Target: ferric uptake regulation protein from Alphaproteobacteria.

Target sequence: MSLKKNNETHANKVYNFLKKKKKPLSAYEILKELASEGISAPTTIYRALNKLVSNGLIHKIESLNAWTVCCGNHDNKVPIFEICKSCGNVTEHLDINIANSIKSLSEKTGFLADNPIFEIHGQCNDCI

Starting binder sequence: GRKYEIILYLKDPNYGPIPVRVDFTSKNKFTYKLLIKFIYKAIKRMEEILLRLRRRRRRRRRQ

The predicted pose of the binder on its target:
């Protein structure tokens, strides 16, 4: 009873590829890998990435100009990405208490932290 | 010691994401508890920096 695999939307193809790789990928890396599946235009890749970000399925890691899959439910939590400078490994943490501190920061300073994300660059214990 | 760079991206109404960076050095292992401690310290430093910038903008407008 195996059914023929249905064609996926461009966003679904990008999402499934990111899930498979389990590491942040740049738009160029995604485009290169999905060109054989008929996705050859950079604008198509960016449109898919923006849709996935707006749906909360992936995050953009601004310092790497790359995208990675969310590891869990983000309701009222702030993502924290630990990025190893040596090996490039990325680990996501979610924290609810930090979200309250960020709201306070925004209220006190007048700077908006809409959908705040922490990116921590350092050296992981495996790369010592 | 080990060096950490913590970046919080703030959204400015007129511009896209703006990074606020804080650096730390620590002798300790890179653990989640240590990470959280540094994030709270970074938030406090970011608050101080941003409040100074807000005060400078107010003084310029009044002059």
């Amino acid at each position: 009873m195996s059914l023929k695999k249905n064609n996926e939307t461009h966003a679904n193809k990008v999402y499934n590829f990111l899930k498979k790789k389990k590491k942040p990928l740049s738009a160029y890396e995604i485009l290169k890998e999905l060109a054989s599946e008929g996705i050859s235009a950079p604008t198509t890749i960016y449109r898919a990435l923006n849709k996935l970000v707006s749906n909360g399925l992936i995050h953009k890691i601004e310092s790497l100009n790359a995208w990675t899959v969310c590891c869990g439910n983000h309701d009222n939590k702030v993502p924290i990405f630990e990025i190893c400078k040596s090996c490039g490994n990325v680990t996501e943490h979610l924290d609810i208490n930090i979200a309250n501190s960020i709201k306070s920061l925004s209220e006190k300073t007048g700077f908006l932290a809409d959908n705040p994300i922490f990116e921590i660059h350092g050296q992981c214990n495996d790369c010592i | 010691g080990r060096k950490y760079e913590i970046i919080l991206y703030l959204k400015d109404p007129n511009y896209g994401p703006i990074p606020v960076r804080v650096d730390f050095t620590s002798k300790n292992k890179f653990t989640y508890k240590l990470l959280i401690k540094f994030i709270y310290k970074a938030i406090k430093r970011m608050e101080e920096i941003l409040l100074r910038l807000r005060r400078r903008r107010r003084r310029r407008r009044r002059q």

All structures and binding effects here were computed by a model, and none was measured.

The first variant, p.Lys29Pro with p.Phe30Leu, was predicted to leave binding about unchanged, so the starting binder stayed the working design. In the binder's loop, Pro29 gave up lysine's faint touch on target Asn125, and Leu30 only grazed target Glu82 and Ile120, where phenylalanine had nestled. Binder Lys11 gained a salt bridge to target Glu62, perhaps compensating.

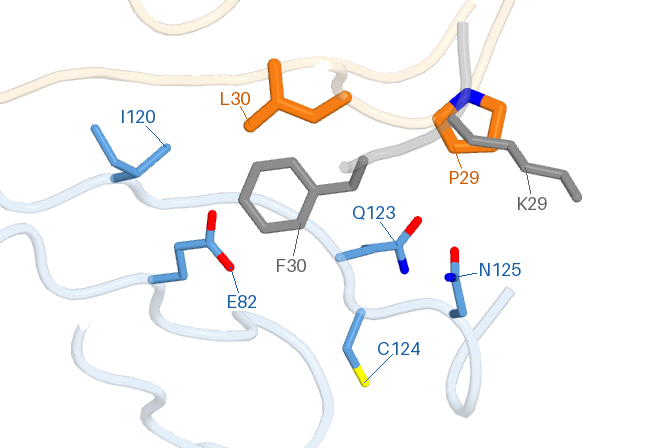
Changes p.Phe30Leu and p.Lys29Pro near target Glu82, Ile120 and Asn125, with old side chains gray, new ones orange and target residues blue. These views use one predicted model apiece and draw its polar contacts as dashes; a bond that most other predictions lack is treated as absent in the text.

The predicted affinity conferred by p.Glu5Leu and p.Glu47Leu trailed that of the working design. The variant could not be placed reliably on the target. Binder Glu5, in the first strand, had bonded backbone to backbone with target His121. Helix residue Glu47 had formed a salt bridge with target Lys108, which leucine cannot make.

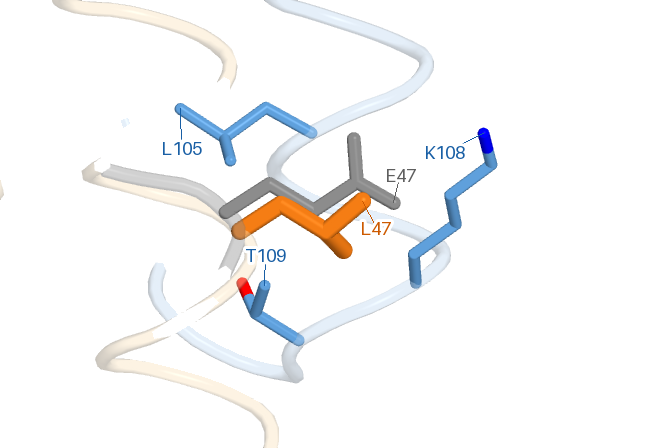
Change p.Glu47Leu near target Leu105, Lys108 and Thr109, with the variant laid onto the earlier pose.

With p.Arg2Phe and p.Tyr32Arg, modelled binding improved, and this became the working design. Binder Phe2 lost arginine's hydrogen bond to target Asn125 but stayed against Ile128, a suitably nonpolar partner. Arg32, in the binder's helix, only brushed target His93 and lacked tyrosine's bond to Asp95. New contacts from binder Lys29 to target Asn125 and Ile128 may have outweighed the losses.

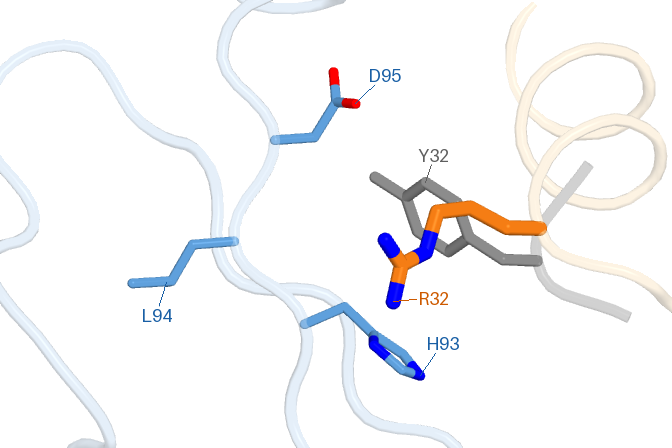
Change p.Tyr32Arg near target His93, Leu94 and Asp95.

Next came p.Leu10Phe with p.Leu50Trp. Predicted verdict: a greatly impaired binder. Both leucines had rested on target Phe111. Binder Phe10 left it, lying against target Ala113 and Pro116, while Trp50 extended to Ala113. Binder Lys11 lost its backbone bond to target Leu112, suggesting that the added bulk displaced the strand.

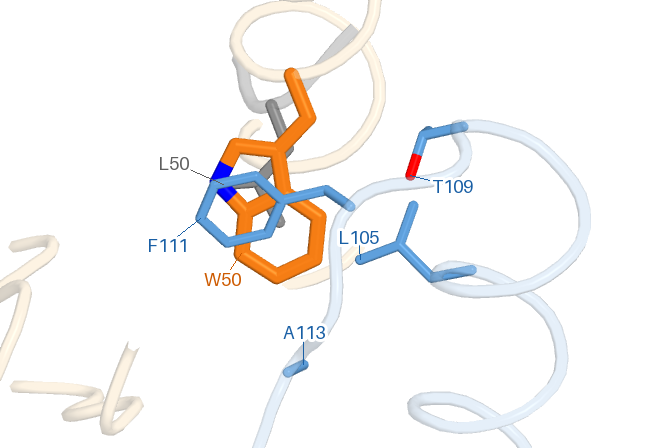
Change p.Leu50Trp near target Leu105, Phe111 and Ala113, with the old binder laid onto the new pose.

My guess from the model was that p.Asp12Asn with p.Leu50Arg weakened binding severely. No dependable pose emerged. Binder Asp12 had scarcely met target Phe111, whereas Leu50 had covered target Leu105, Thr109 and Phe111. A charge on that largely nonpolar patch was the likelier problem, though it was not tested alone.

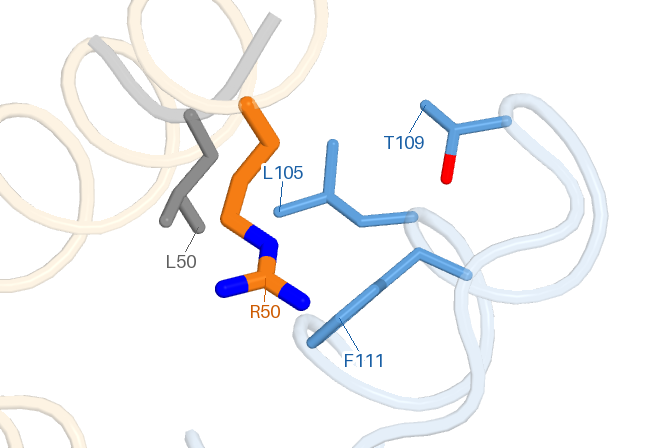
Change p.Leu50Arg near target Leu105, Thr109 and Phe111.

The computed affinity with p.Tyr4Arg, p.Ile7Leu and p.Tyr40His fell far below the working design's. Binder Arg4 and Leu7 preserved the strand's contacts, adding a hydrogen bond to target Gln123 and packing against Glu119, respectively. Binder His40 bonded to target Ser101 but lost tyrosine's hold on Asn97 and Ile98. That loss, or the broken backbone bonds to target Ser63 and Leu112, may have mattered.

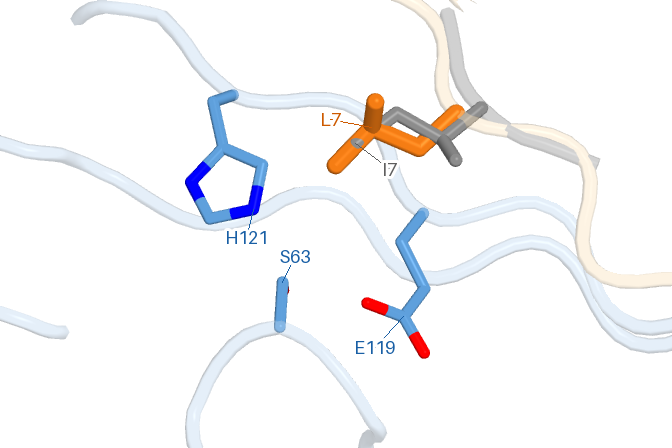
Change p.Ile7Leu near target Ser63, Glu119 and His121.

For p.Phe38Leu, p.Ile39Val and p.Arg54Leu, all in the helix, predicted binding improved, and all were carried forward. Binder position 38 made no lasting target contact either way. Val39 retained target Ile80, Ile98 and Phe118 but released Ile120, which binder Phe30 now met. Binder Leu54 traded arginine's bond to the target Lys108 backbone for contact with Phe111, plausibly extending the hydrophobic interface.

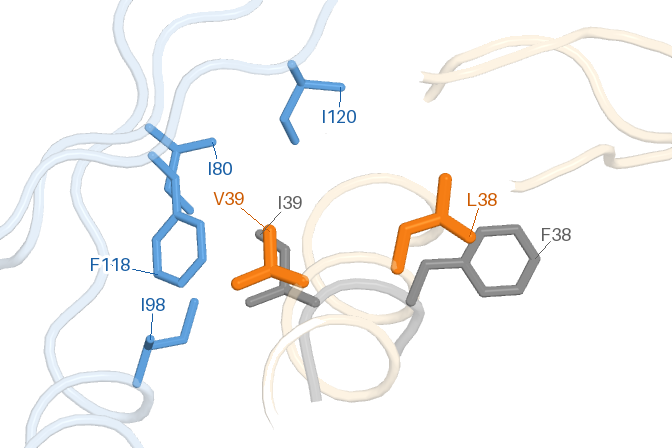
Changes p.Ile39Val and p.Phe38Leu near target Ile80, Ile98, Phe118 and Ile120.

The following entry combined p.Lys29Gly, p.Phe30Leu and p.Tyr40Gly. Predicted verdict: a roughly equivalent binder, which was not adopted. Binder Gly29 hardly reached target Asn125 and Ile128, Leu30 kept Glu82 but lost Ile120, and Gly40 abandoned Asn97, Ile98 and Ser101. New hydrogen bonds to the target backbone at Gln123 and Asp95 perhaps compensated. Tyr40 thus appeared dispensable here, making its loss a doubtful explanation for the p.Tyr40His variant.

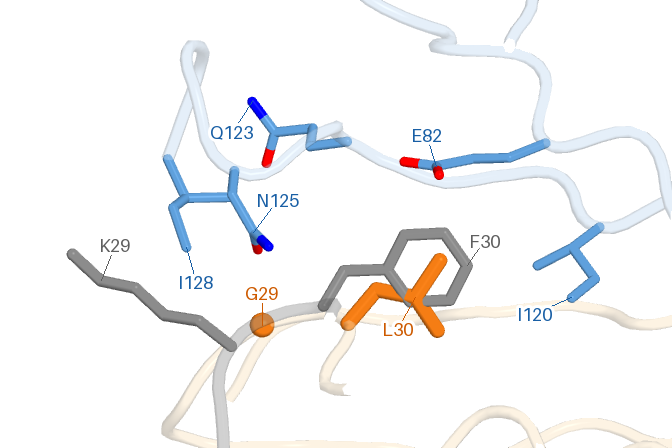
Changes p.Phe30Leu and p.Lys29Gly near target Glu82, Ile120, Asn125 and Ile128.

I read the prediction for p.Lys11Arg with p.Phe30Leu as stronger binding, and both entered the working design. Binder Arg11 kept lysine's backbone bond to target Leu112, leaned against that residue and added a salt bridge to Asp114. Leu30 matched phenylalanine's contacts with target Glu82, Ile120 and Asn125. Since earlier Leu30 variants had only tied, arginine's long, charged side chain seemed the likelier contributor.

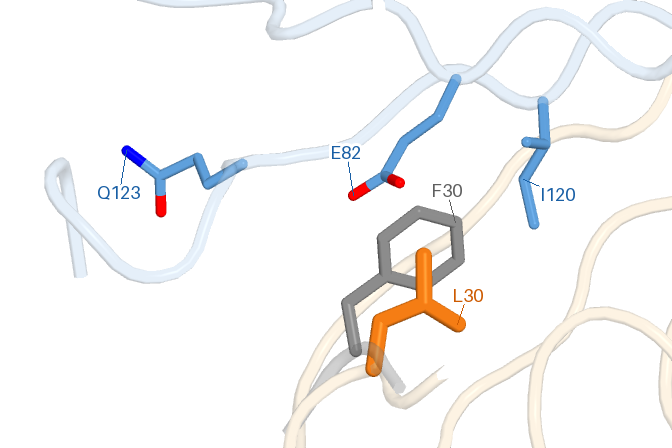
Change p.Phe30Leu near target Glu82, Ile120 and Gln123.

The affinity expected from p.Leu30Ile and p.Arg32Lys was lower than the working design's. Binder Ile30 lost target Ile120 and the bond to Asn125, possibly because branching near the backbone suited this loop poorly. The shorter Lys32 lacked arginine's hydrogen bond to the target Leu94 backbone and just skimmed His93.

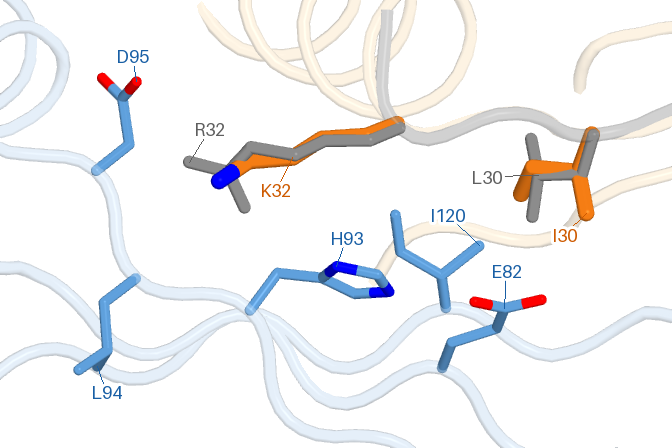
Changes p.Leu30Ile and p.Arg32Lys near target Glu82, His93, Leu94 and Ile120.

With p.Leu8Met and p.Lys33Ser, modelled binding deteriorated. Binder Met8 met target Phe118 as leucine had, and neither residue at binder position 33 engaged the target consistently. These contacts did not explain the decline, although elsewhere binder Ile6 slipped off target Phe118, and Leu30 off Ile120 and Asn125.

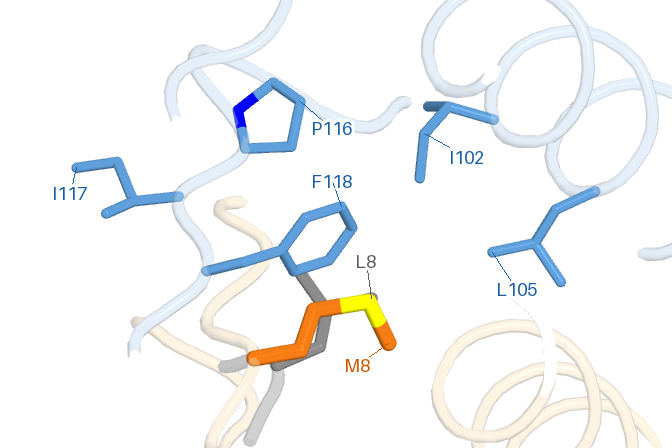
Change p.Leu8Met near target Ile102, Pro116 and Phe118.

Another entry paired p.Glu47Asp with p.Arg57Leu. Predicted verdict: an impaired binder. Binder Asp47 retained glutamate's contact with target Leu105 and its salt bridge to Lys108, while Leu57 lost arginine's marginal touch on Phe111. Binder Arg11 lost its bonds to target Leu112 and Asp114, hinting at a shift in the fit despite the conserved charge.

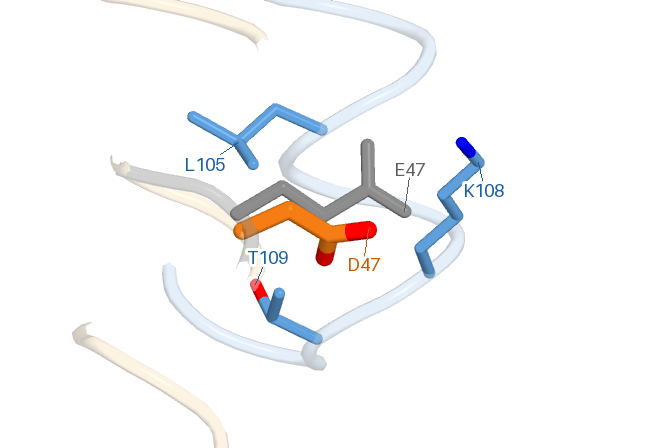
Change p.Glu47Asp near target Leu105, Lys108 and Thr109.

My computed guess for p.Leu30His, p.Arg32Met and p.Val39Ile was much weaker binding. The more polar binder His30 left target Glu82, Ile120 and Asn125 for Cys124. Met32 lay against target His93 but could not replace arginine's side-chain hydrogen bonding, and the link to Leu94 was gone. Ile39 regained target Ile120. Isoleucine had been tolerated there earlier, so suspicion fell on the other changes.

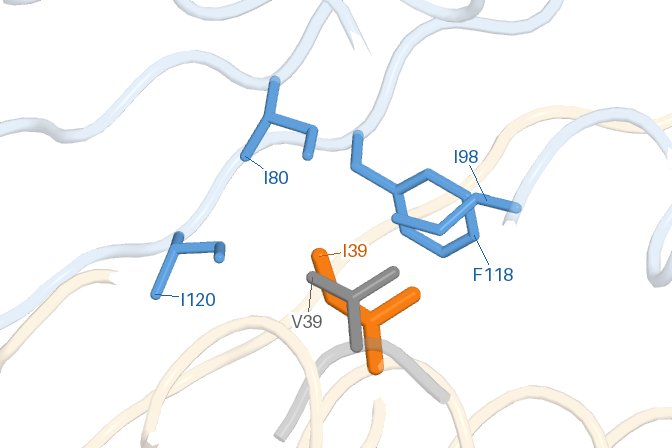
Change p.Val39Ile near target Ile80, Ile98, Phe118 and Ile120.

The predicted affinity conferred by p.Leu30Phe and p.Leu54Pro fell short of the working design's. Binder Phe30 kept target Glu82 and Asn125 but lost Ile120. Pro54 surrendered leucine's contacts with target Thr109 and Phe111. Proline lacks the backbone hydrogen that a helix needs, so it may also have distorted this stretch.

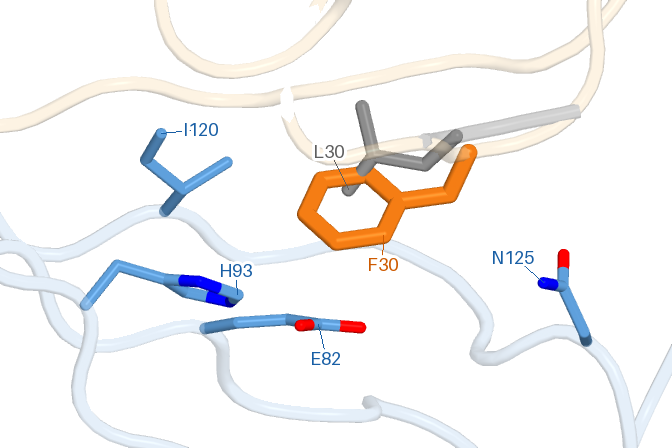
Change p.Leu30Phe near target Glu82, Ile120 and Asn125.

For p.Phe2Glu, p.Glu5Asp and p.Leu8Lys, all in the first strand, computed binding deteriorated sharply. Binder Glu2 left target Ile128 and only brushed Gln123, while Asp5 kept the backbone bond to His121. Lys8 still lay against target Phe118, but brought a charge to a hydrophobic face. This plausibly loosened the strand, as binder Ile6, Ile7 and Leu10 also shed contacts.

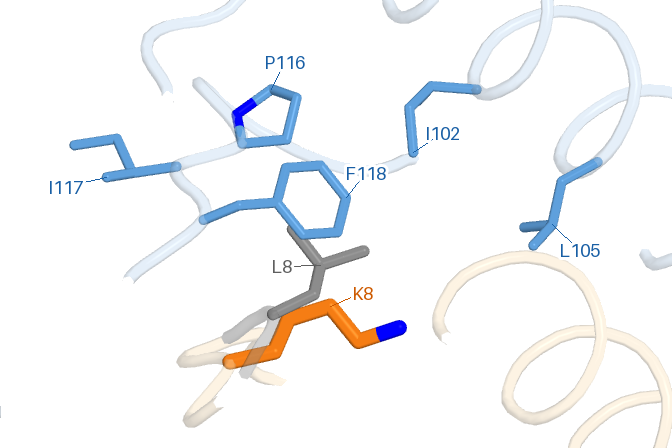
Change p.Leu8Lys near target Ile102, Leu105 and Phe118.

Then came p.Leu8Met, p.Leu10Asn and p.Leu35Tyr. Predicted verdict: a heavily impaired binder. Binder Met8 added target Pro116 to its Phe118 contact, and polar Asn10 kept Phe111 but lost Ala113. The bulkier Tyr35 hydrogen-bonded to target His93 but left Glu82. Binder Arg11 again lost target Leu112 and Asp114, suggesting that the new contacts came at the expense of existing anchors.

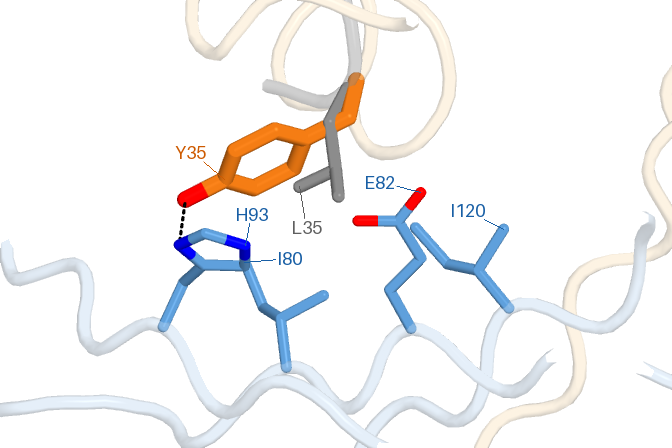
Change p.Leu35Tyr near target Ile80, Glu82, His93 and Ile120.

The best design carried p.Arg2Phe, p.Lys11Arg, p.Phe30Leu, p.Tyr32Arg, p.Phe38Leu, p.Ile39Val and p.Arg54Leu. It was predicted to bind far better than the starting binder, with a confidently modelled interface.

Final sequence: GFKYEIILYLRDPNYGPIPVRVDFTSKNKLTRKLLIKLVYKAIKRMEEILLRLLRRRRRRRRQ

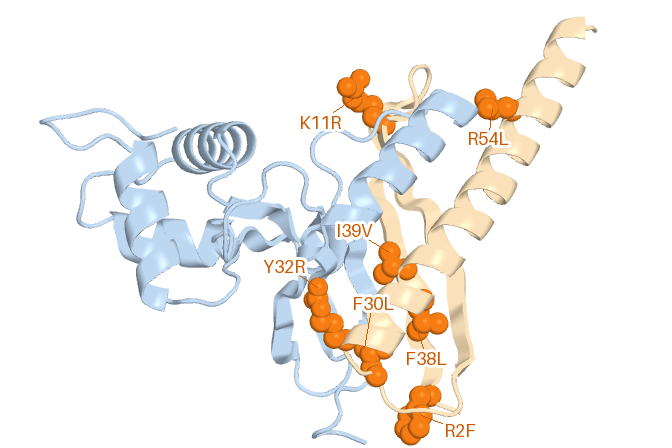
The whole final complex, with the target pale blue, the binder pale orange and side chains that differ from the start as orange spheres.

The predictions favored a binder strand whose backbone paired with target His121, Glu119 and Leu112 through positions 5, 7 and 11. Nonpolar side chains accompanied it: binder Phe2 on target Ile128, Ile6 and Leu8 on Phe118, and Leu10 on Phe111 and Ala113. In the loop and helix, the predictions favored medium-sized aliphatic residues, with binder Leu30 and Leu35 on target Ile120, Val39 and Ile43 on Phe118, and Leu50 and Leu54 on Thr109 and Phe111. The preferred charges were long-reaching: binder Arg11 for target Asp114, Glu47 for Lys108, and Arg32 for the Leu94 backbone.

The predictions disfavored variants with polar or charged residues at binder positions 8, 10, 30 or 50, aromatic bulk at 10, 35 or 50, leucine in place of Glu47, or proline at 54. Every variant combined changes, so these preferences for individual positions remained inferences.